Designing a minibinder for a Gelatoporiaceae protein

The target is an N-acetyltransferase domain-containing protein from Gelatoporiaceae.

Target sequence: MSDEDRFKAYQEFRAERVAGLPDSLKPQKPPHSLALARQTPALPKLERILRAPYSFEPLPPRLHYGYPITVDRLQELALGLGYTPEVPMRSDLKAVAKVMNHIMGEVIEHPADLKLVYCEDKLVGIISLCTNWAPSARWKEIGPKLKEYLGEIEDPKWYLDMDHWYWRSDL

Starting binder sequence: LLEKVLGSQDFTDEERRTIRRRVGRRLRDVIEGARSGELSELFSSPEAARKAMKLATVLSIIKAEQEVAREQAEKERRR

Structure prediction before any mutation:
Amino acid sequence: MSDEDRFKAYQEFRAERVAGLPDSLKPQKPPHSLALARQTPALPKLERILRAPYSFEPLPPRLHYGYPITVDRLQELALGLGYTPEVPMRSDLKAVAKVMNHIMGEVIEHPADLKLVYCEDKLVGIISLCTNWAPSARWKEIGPKLKEYLGEIEDPKWYLDMDHWYWRSDL
Amino acid sequence: LLEKVLGSQDFTDEERRTIRRRVGRRLRDVIEGARSGELSELFSSPEAARKAMKLATVLSIIKAEQEVAREQAEKERRR
């Protein structure tokens, strides 16, 4: 196989993998607009090109695997743990910390974070189990556990990070 | 973090000022809880304190954004 054939095969391989991505997640220079990035759909699975940088490929946008969650829902979960928020913020922080510690220590036995992501053109909180930048070997195990605890009907999805929403490269 | 959130959304100048004010108030309340000892478990070490402040910042942003969105919807409904 000639060098030209290998290069063409690589270009076709990359084009195929990129073609399956939402437009906002396709690599380009300059990066897509933030307005387009905010419209990125939740992904049921993580495409291979988004998983890890190769030595000659740019760093992909960061995506969080988890469930979007509202403050009202976090307070409801805290109440279920016997915690009643009475002082606006300090009590809410205490309540949310209790919920997060319970999830990490009892429900999934794994780290998790409360982060900010784009979902349906809105900035929302997410209980993040892992990212494509820092994947978990146990993501298939802990997803069902969190799903059951939260009473969710669908499996967790991948959501675009608020801060790291674009390909970081000079390509 | 807060300025990136404000830049990432289509807020009016009034909404931005309101969100900044409410986030600031909430973070001051958390600091008071840490100083008074009420939140001592969450602020028991420099590492714990850093994590607690990150969580408080995210939570206060989510709350402020939701409140502003709700208040705008109520104003439009009432006229």

Every statement about binding here comes from a prediction of the interface, with structures and outcomes alike computed rather than measured.

What happens when the starting binder takes the swaps R26F and V58D? The predicted loss is large, and the variant cannot be placed reliably on the target. Binder R26 lay against target M89, and V58 against target L114 and L116. Burying a charge beside those leucines is a likely cause, though neither swap is tested alone.

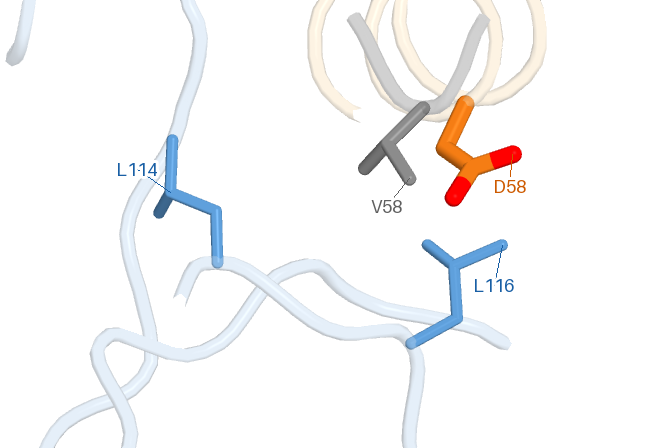
V58D beside target L114 and L116, with the old side chain gray, the new one orange and target residues blue. Here and below, any dashes link polar atoms that lie close in one sampled model; the description keeps to bonds found in a majority of the models.

How do E38R and L42N, in the binder's third helix, fare? The modelled interface deteriorates sharply, leaving no dependable arrangement. E38 formed a salt bridge with target R90, which an arginine would probably repel. L42 covered target L93 and A97, a nonpolar patch less suited to asparagine.

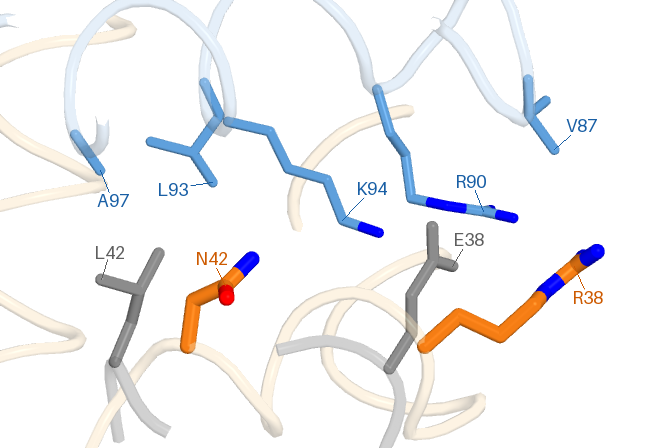
E38R and L42N with target V87, R90, L93, K94 and A97.

What about A56W, S60M and E65T in the fourth helix? This variant ranks far worse. The tryptophan keeps alanine's contact with target L93 and reaches D92, while M60 and T65 make no lasting contact. Binder F43 gains target A97, but D29 loses its salt bridge to target R90, suggesting that added bulk shifts the binder.

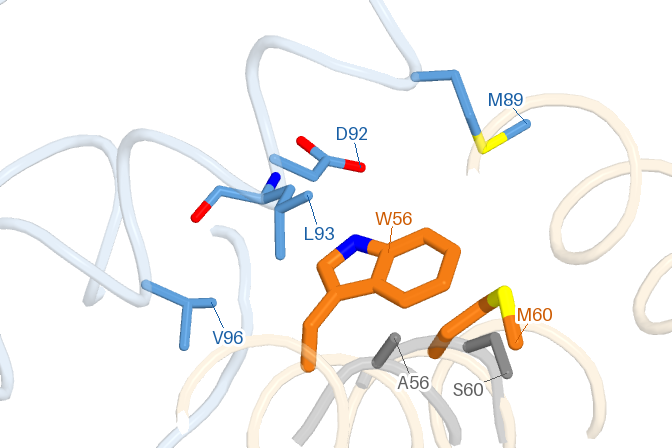
A56W and S60M with target M89, D92, L93 and V96.

Does pairing G33N with L42V change anything? It is predicted to impair binding severely, and no clear docking emerges. Binder G33 only grazed target R90. Asparagine may crowd that spot, or the shorter valine may fall short of target L93 and A97.

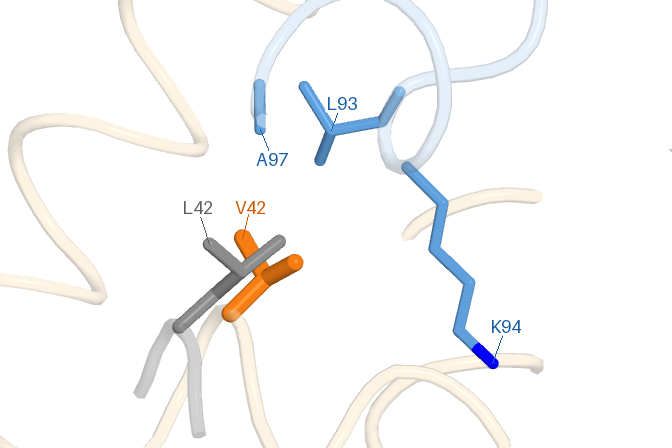
L42V beside target L93, K94 and A97.

What comes of S36K, L59R and K63N? The result is a large predicted loss, with the binder's placement uncertain. Binder S36 was marginal, but L59 sat among target V71, M89, D92 and V96, and K63 paired with target D92. The variant puts a charge in a mostly nonpolar pocket and removes a salt bridge, either of which could be costly.

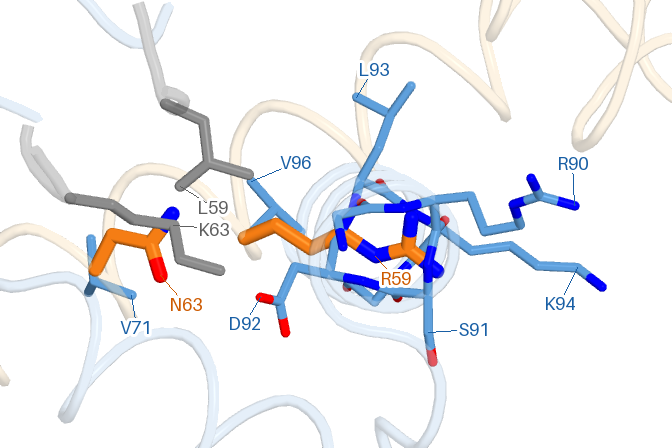
L59R and K63N overlaid on the earlier pose, near target V71, M89, D92 and V96.

How does the binder respond to Q9M and A52Q? The modelled interface improves, making this the best design so far. In a binder loop, Q9 only brushed the target, whereas methionine rests against target R38, K122 and L123. Position 52 stays peripheral, so methionine's flexible, nonpolar chain is the likelier contributor, though it is not isolated. Both swaps carry forward.

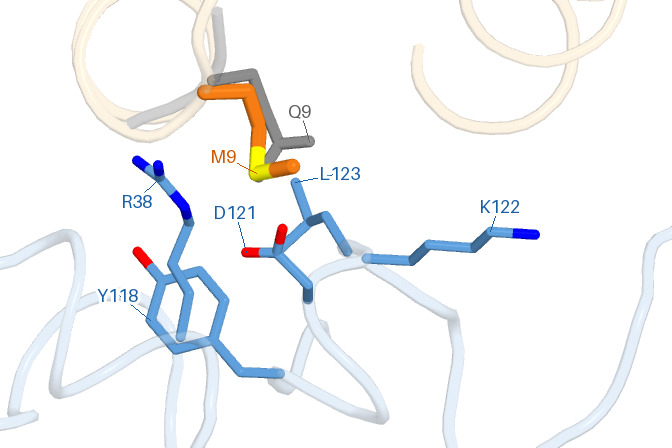
Q9M with target R38, Y118, D121, K122 and L123.

On that background, what do D29W, V30S and A56F do? They are predicted to be very damaging, and the complex is left undefined. Binder D29 held target R90 by a salt bridge and hydrogen-bonded to the backbone of M89 and R90, a network tryptophan cannot reproduce. Serine may also weaken V30's packing on target M89 and L93, while phenylalanine may crowd L93.

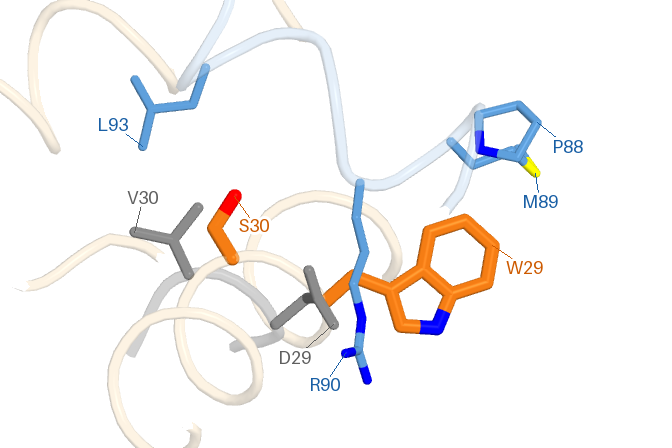
D29W and V30S with target P88, M89, R90 and L93.

Where does a variant with L55I, S60M and Q66L rank? It ranks far worse, with no trustworthy placement. Binder L55 nestled against target L93, V96, A97 and L114, while S60 and Q66 hardly met the target. Isoleucine branches closer to the backbone and may fit poorly, but the contacts do not settle the cause.

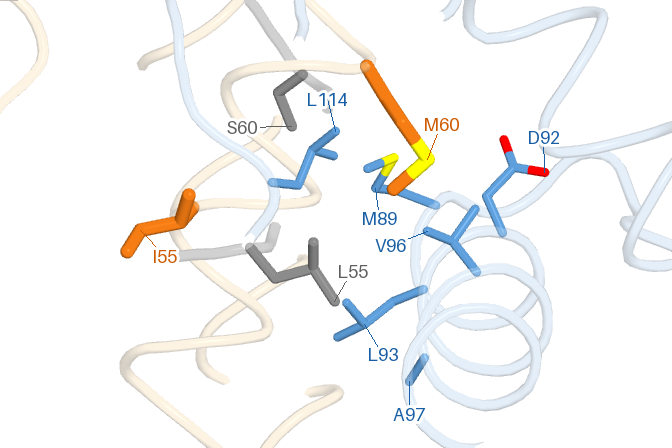
L55I and S60M overlaid on the earlier pose, near target M89, L93, V96, A97 and L114.

What is the effect of S8V with D29L? The modelled interface deteriorates greatly. Binder V8 keeps the backbone hydrogen bond to target R38 and trades target Y118 for L34. L29 touches target M89 but has none of aspartate's hydrogen bonds or its salt bridge to R90, which plausibly explains much of the loss.

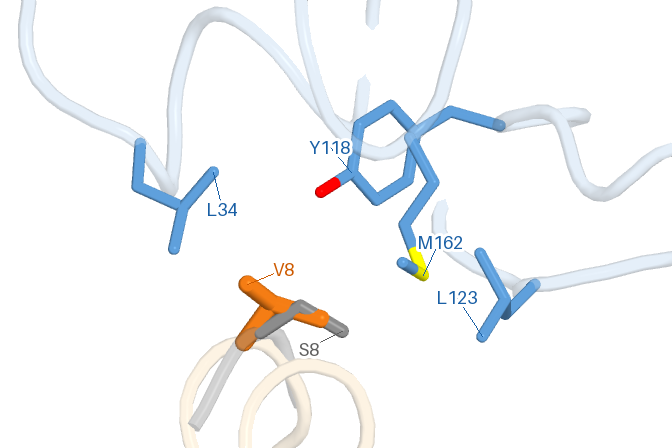
S8V with target L34, Y118, L123 and M162.

And if M9D, R26A and K63E come together? A large loss is predicted, without a reliable model of the complex. The swaps remove the methionine that lay against target R38, K122 and L123, and the arginine that met target M89. Glutamate at binder position 63 would probably also repel target D92, the lysine's former partner.

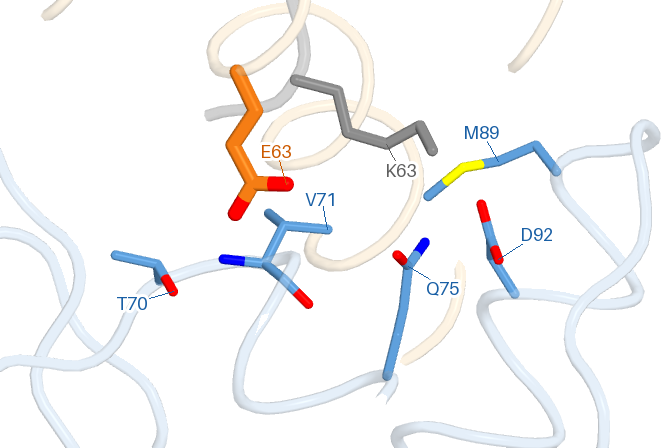
K63E overlaid on the earlier pose, near target V71, M89 and D92.

How do D29F and L39S compare with the best design so far? They rank far worse, and the binder finds no convincing position. Phenylalanine cannot supply D29's polar bonds to target M89 and R90, and serine is probably too small to replace L39 against target R90 and K94.

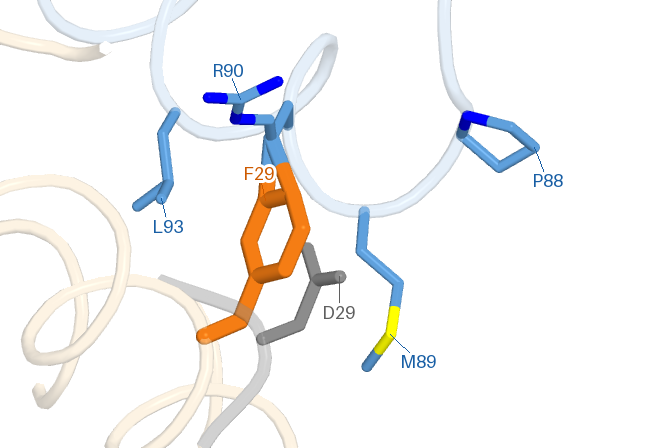
D29F beside target P88, M89, R90 and L93.

What follows from R26P, D29S and E38K? They are predicted to impair binding heavily, leaving the docking unresolved. Binder D29 and E38 both paired with target R90, which would now face a neutral serine and a like-charged lysine. Proline may also distort the second helix where R26 met target M89.

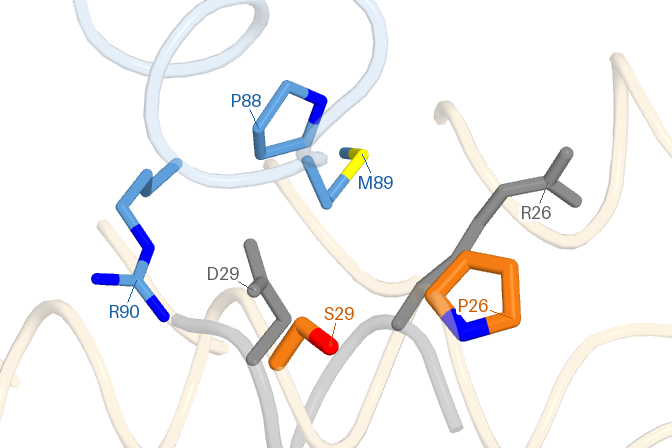
D29S and R26P overlaid on the earlier pose, near target P88, M89 and R90.

What do L1K, E32D and L59E bring? They bring a large predicted loss and no dependable structure. Binder L1 touched target L116, E32 lay along target R90, and L59 contacted target M89, L93, V96 and L114. Burying glutamate in that pocket seems costly, though the other swaps may contribute.

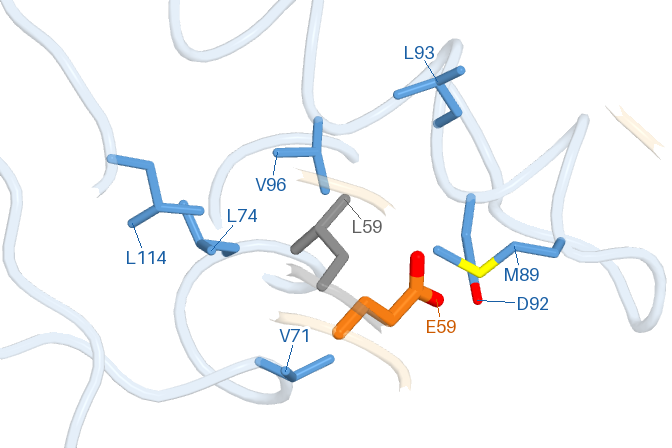
L59E overlaid on the earlier pose, near target M89, D92, L93, V96 and L114.

How does the combination of G33A, L59H and I62M fare? It is predicted to be advantageous, and all three swaps enter the best design so far. Binder M62 keeps target V71 and G125 and exchanges L116 for I69, T70 and L114. H59 rests on target D92 and V96, a narrower footprint than leucine's, and A33 makes no stable contact. Methionine's reach may help, and histidine may suit the pocket's polar rim while staying neutral.

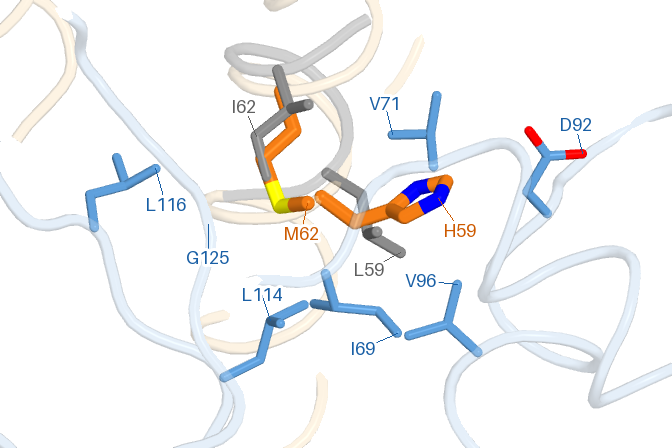
I62M and L59H with target I69, V71, D92, V96, L114, L116 and G125.

What happens on adding R26Y, H59Y and E65L? There is a predicted gain, and this variant becomes the best design so far. Binder Y59 keeps target D92 and V96, adds V71, L74 and M89, and hydrogen-bonds to Q75 and D92. Its ring appears to fill the pocket while its hydroxyl satisfies polar neighbours. Y26 may share the credit, meeting target M89 where R26 had lost touch, while L65 only skims target L123.

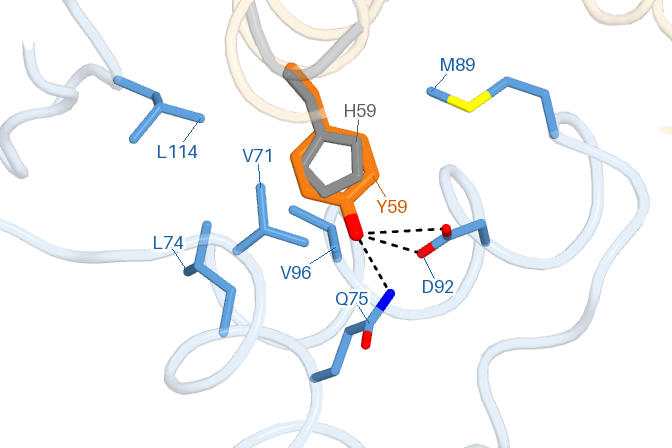
H59Y with target V71, L74, Q75, M89, D92 and V96.

Where do Y26M, E38W and Y59V lead? The modelled interface deteriorates markedly. Binder V59 retains only target V71 and V96, without tyrosine's hydrogen bonds. W38 contacts target E86, R90 and K94 but forfeits the salt bridge to R90, while M26 still meets target M89. An underfilled pocket and the lost charge pair probably outweigh the new contacts.

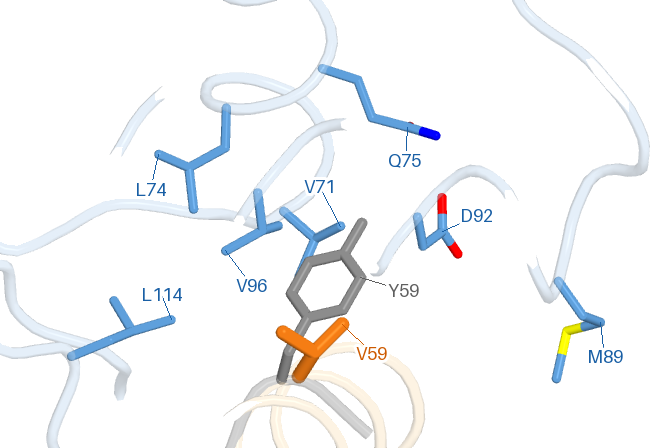
Y59V with target V71, L74, Q75, M89, D92 and V96.

What does D29F do alongside L42D? The variant ranks worse. Binder F29 leans on target R90 but loses the salt bridge and backbone hydrogen bonds. L42 lay against target K94 and A97, whereas aspartate scarcely reaches K94, so its opposite charge apparently does not replace the packing.

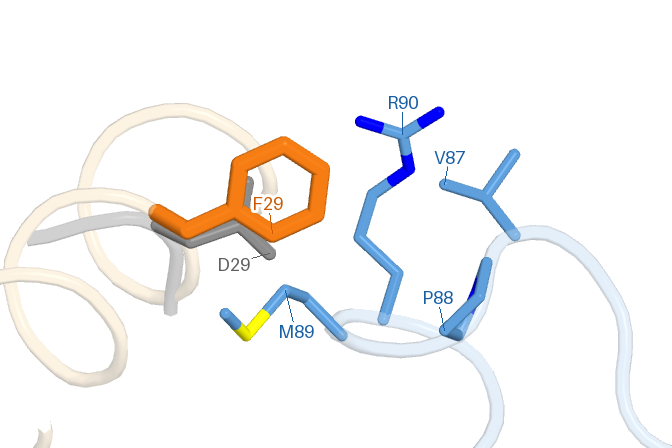
D29F with target V87, P88, M89 and R90.

Which design is best overall? It carries Q9M, R26Y, G33A, A52Q, L59Y, I62M and E65L, and ranks far better than the start, with a confidently predicted interface.

Final binder sequence: LLEKVLGSMDFTDEERRTIRRRVGRYLRDVIEAARSGELSELFSSPEAARKQMKLATVYSIMKALQEVAREQAEKERRR

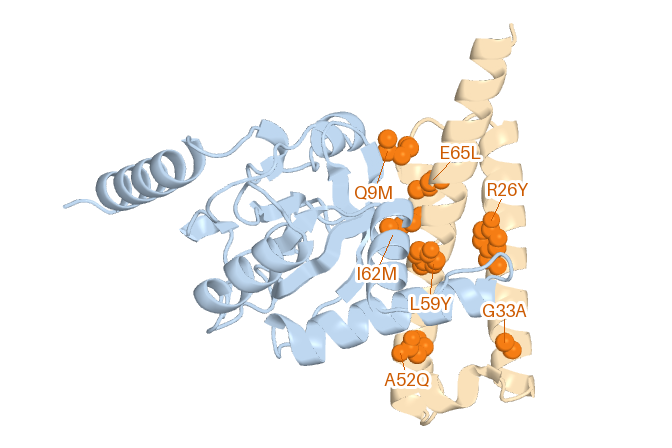
The final complex, with the target pale blue, the binder pale orange and side chains that differ from the start as orange spheres.

What does this target want from a binder? The swaps came in groups, so preferences at single positions are inferences. The predictions favor a nonpolar face on the fourth helix, with L55, a small A56, V58 and M62 covering target V71, L93, A97, L114 and L116. Tyrosine at binder position 59 combines packing with hydrogen bonds to target Q75 and D92. Further packing comes from M9 against target K122 and L123, Y26 and V30 against target M89, and L42 against target K94 and A97.

Around these contacts, the predictions favor complementary charges: binder D29, E32 and E38 around target R90, K63 opposite target D92, and the unvaried K4 and D10 opposite target D163 and R38. They argue against replacing binder D29, placing like charges beside target R90 or D92, putting charged side chains at binder positions 58 or 59, shrinking 42 or 59, and adding a bulky aromatic at 56.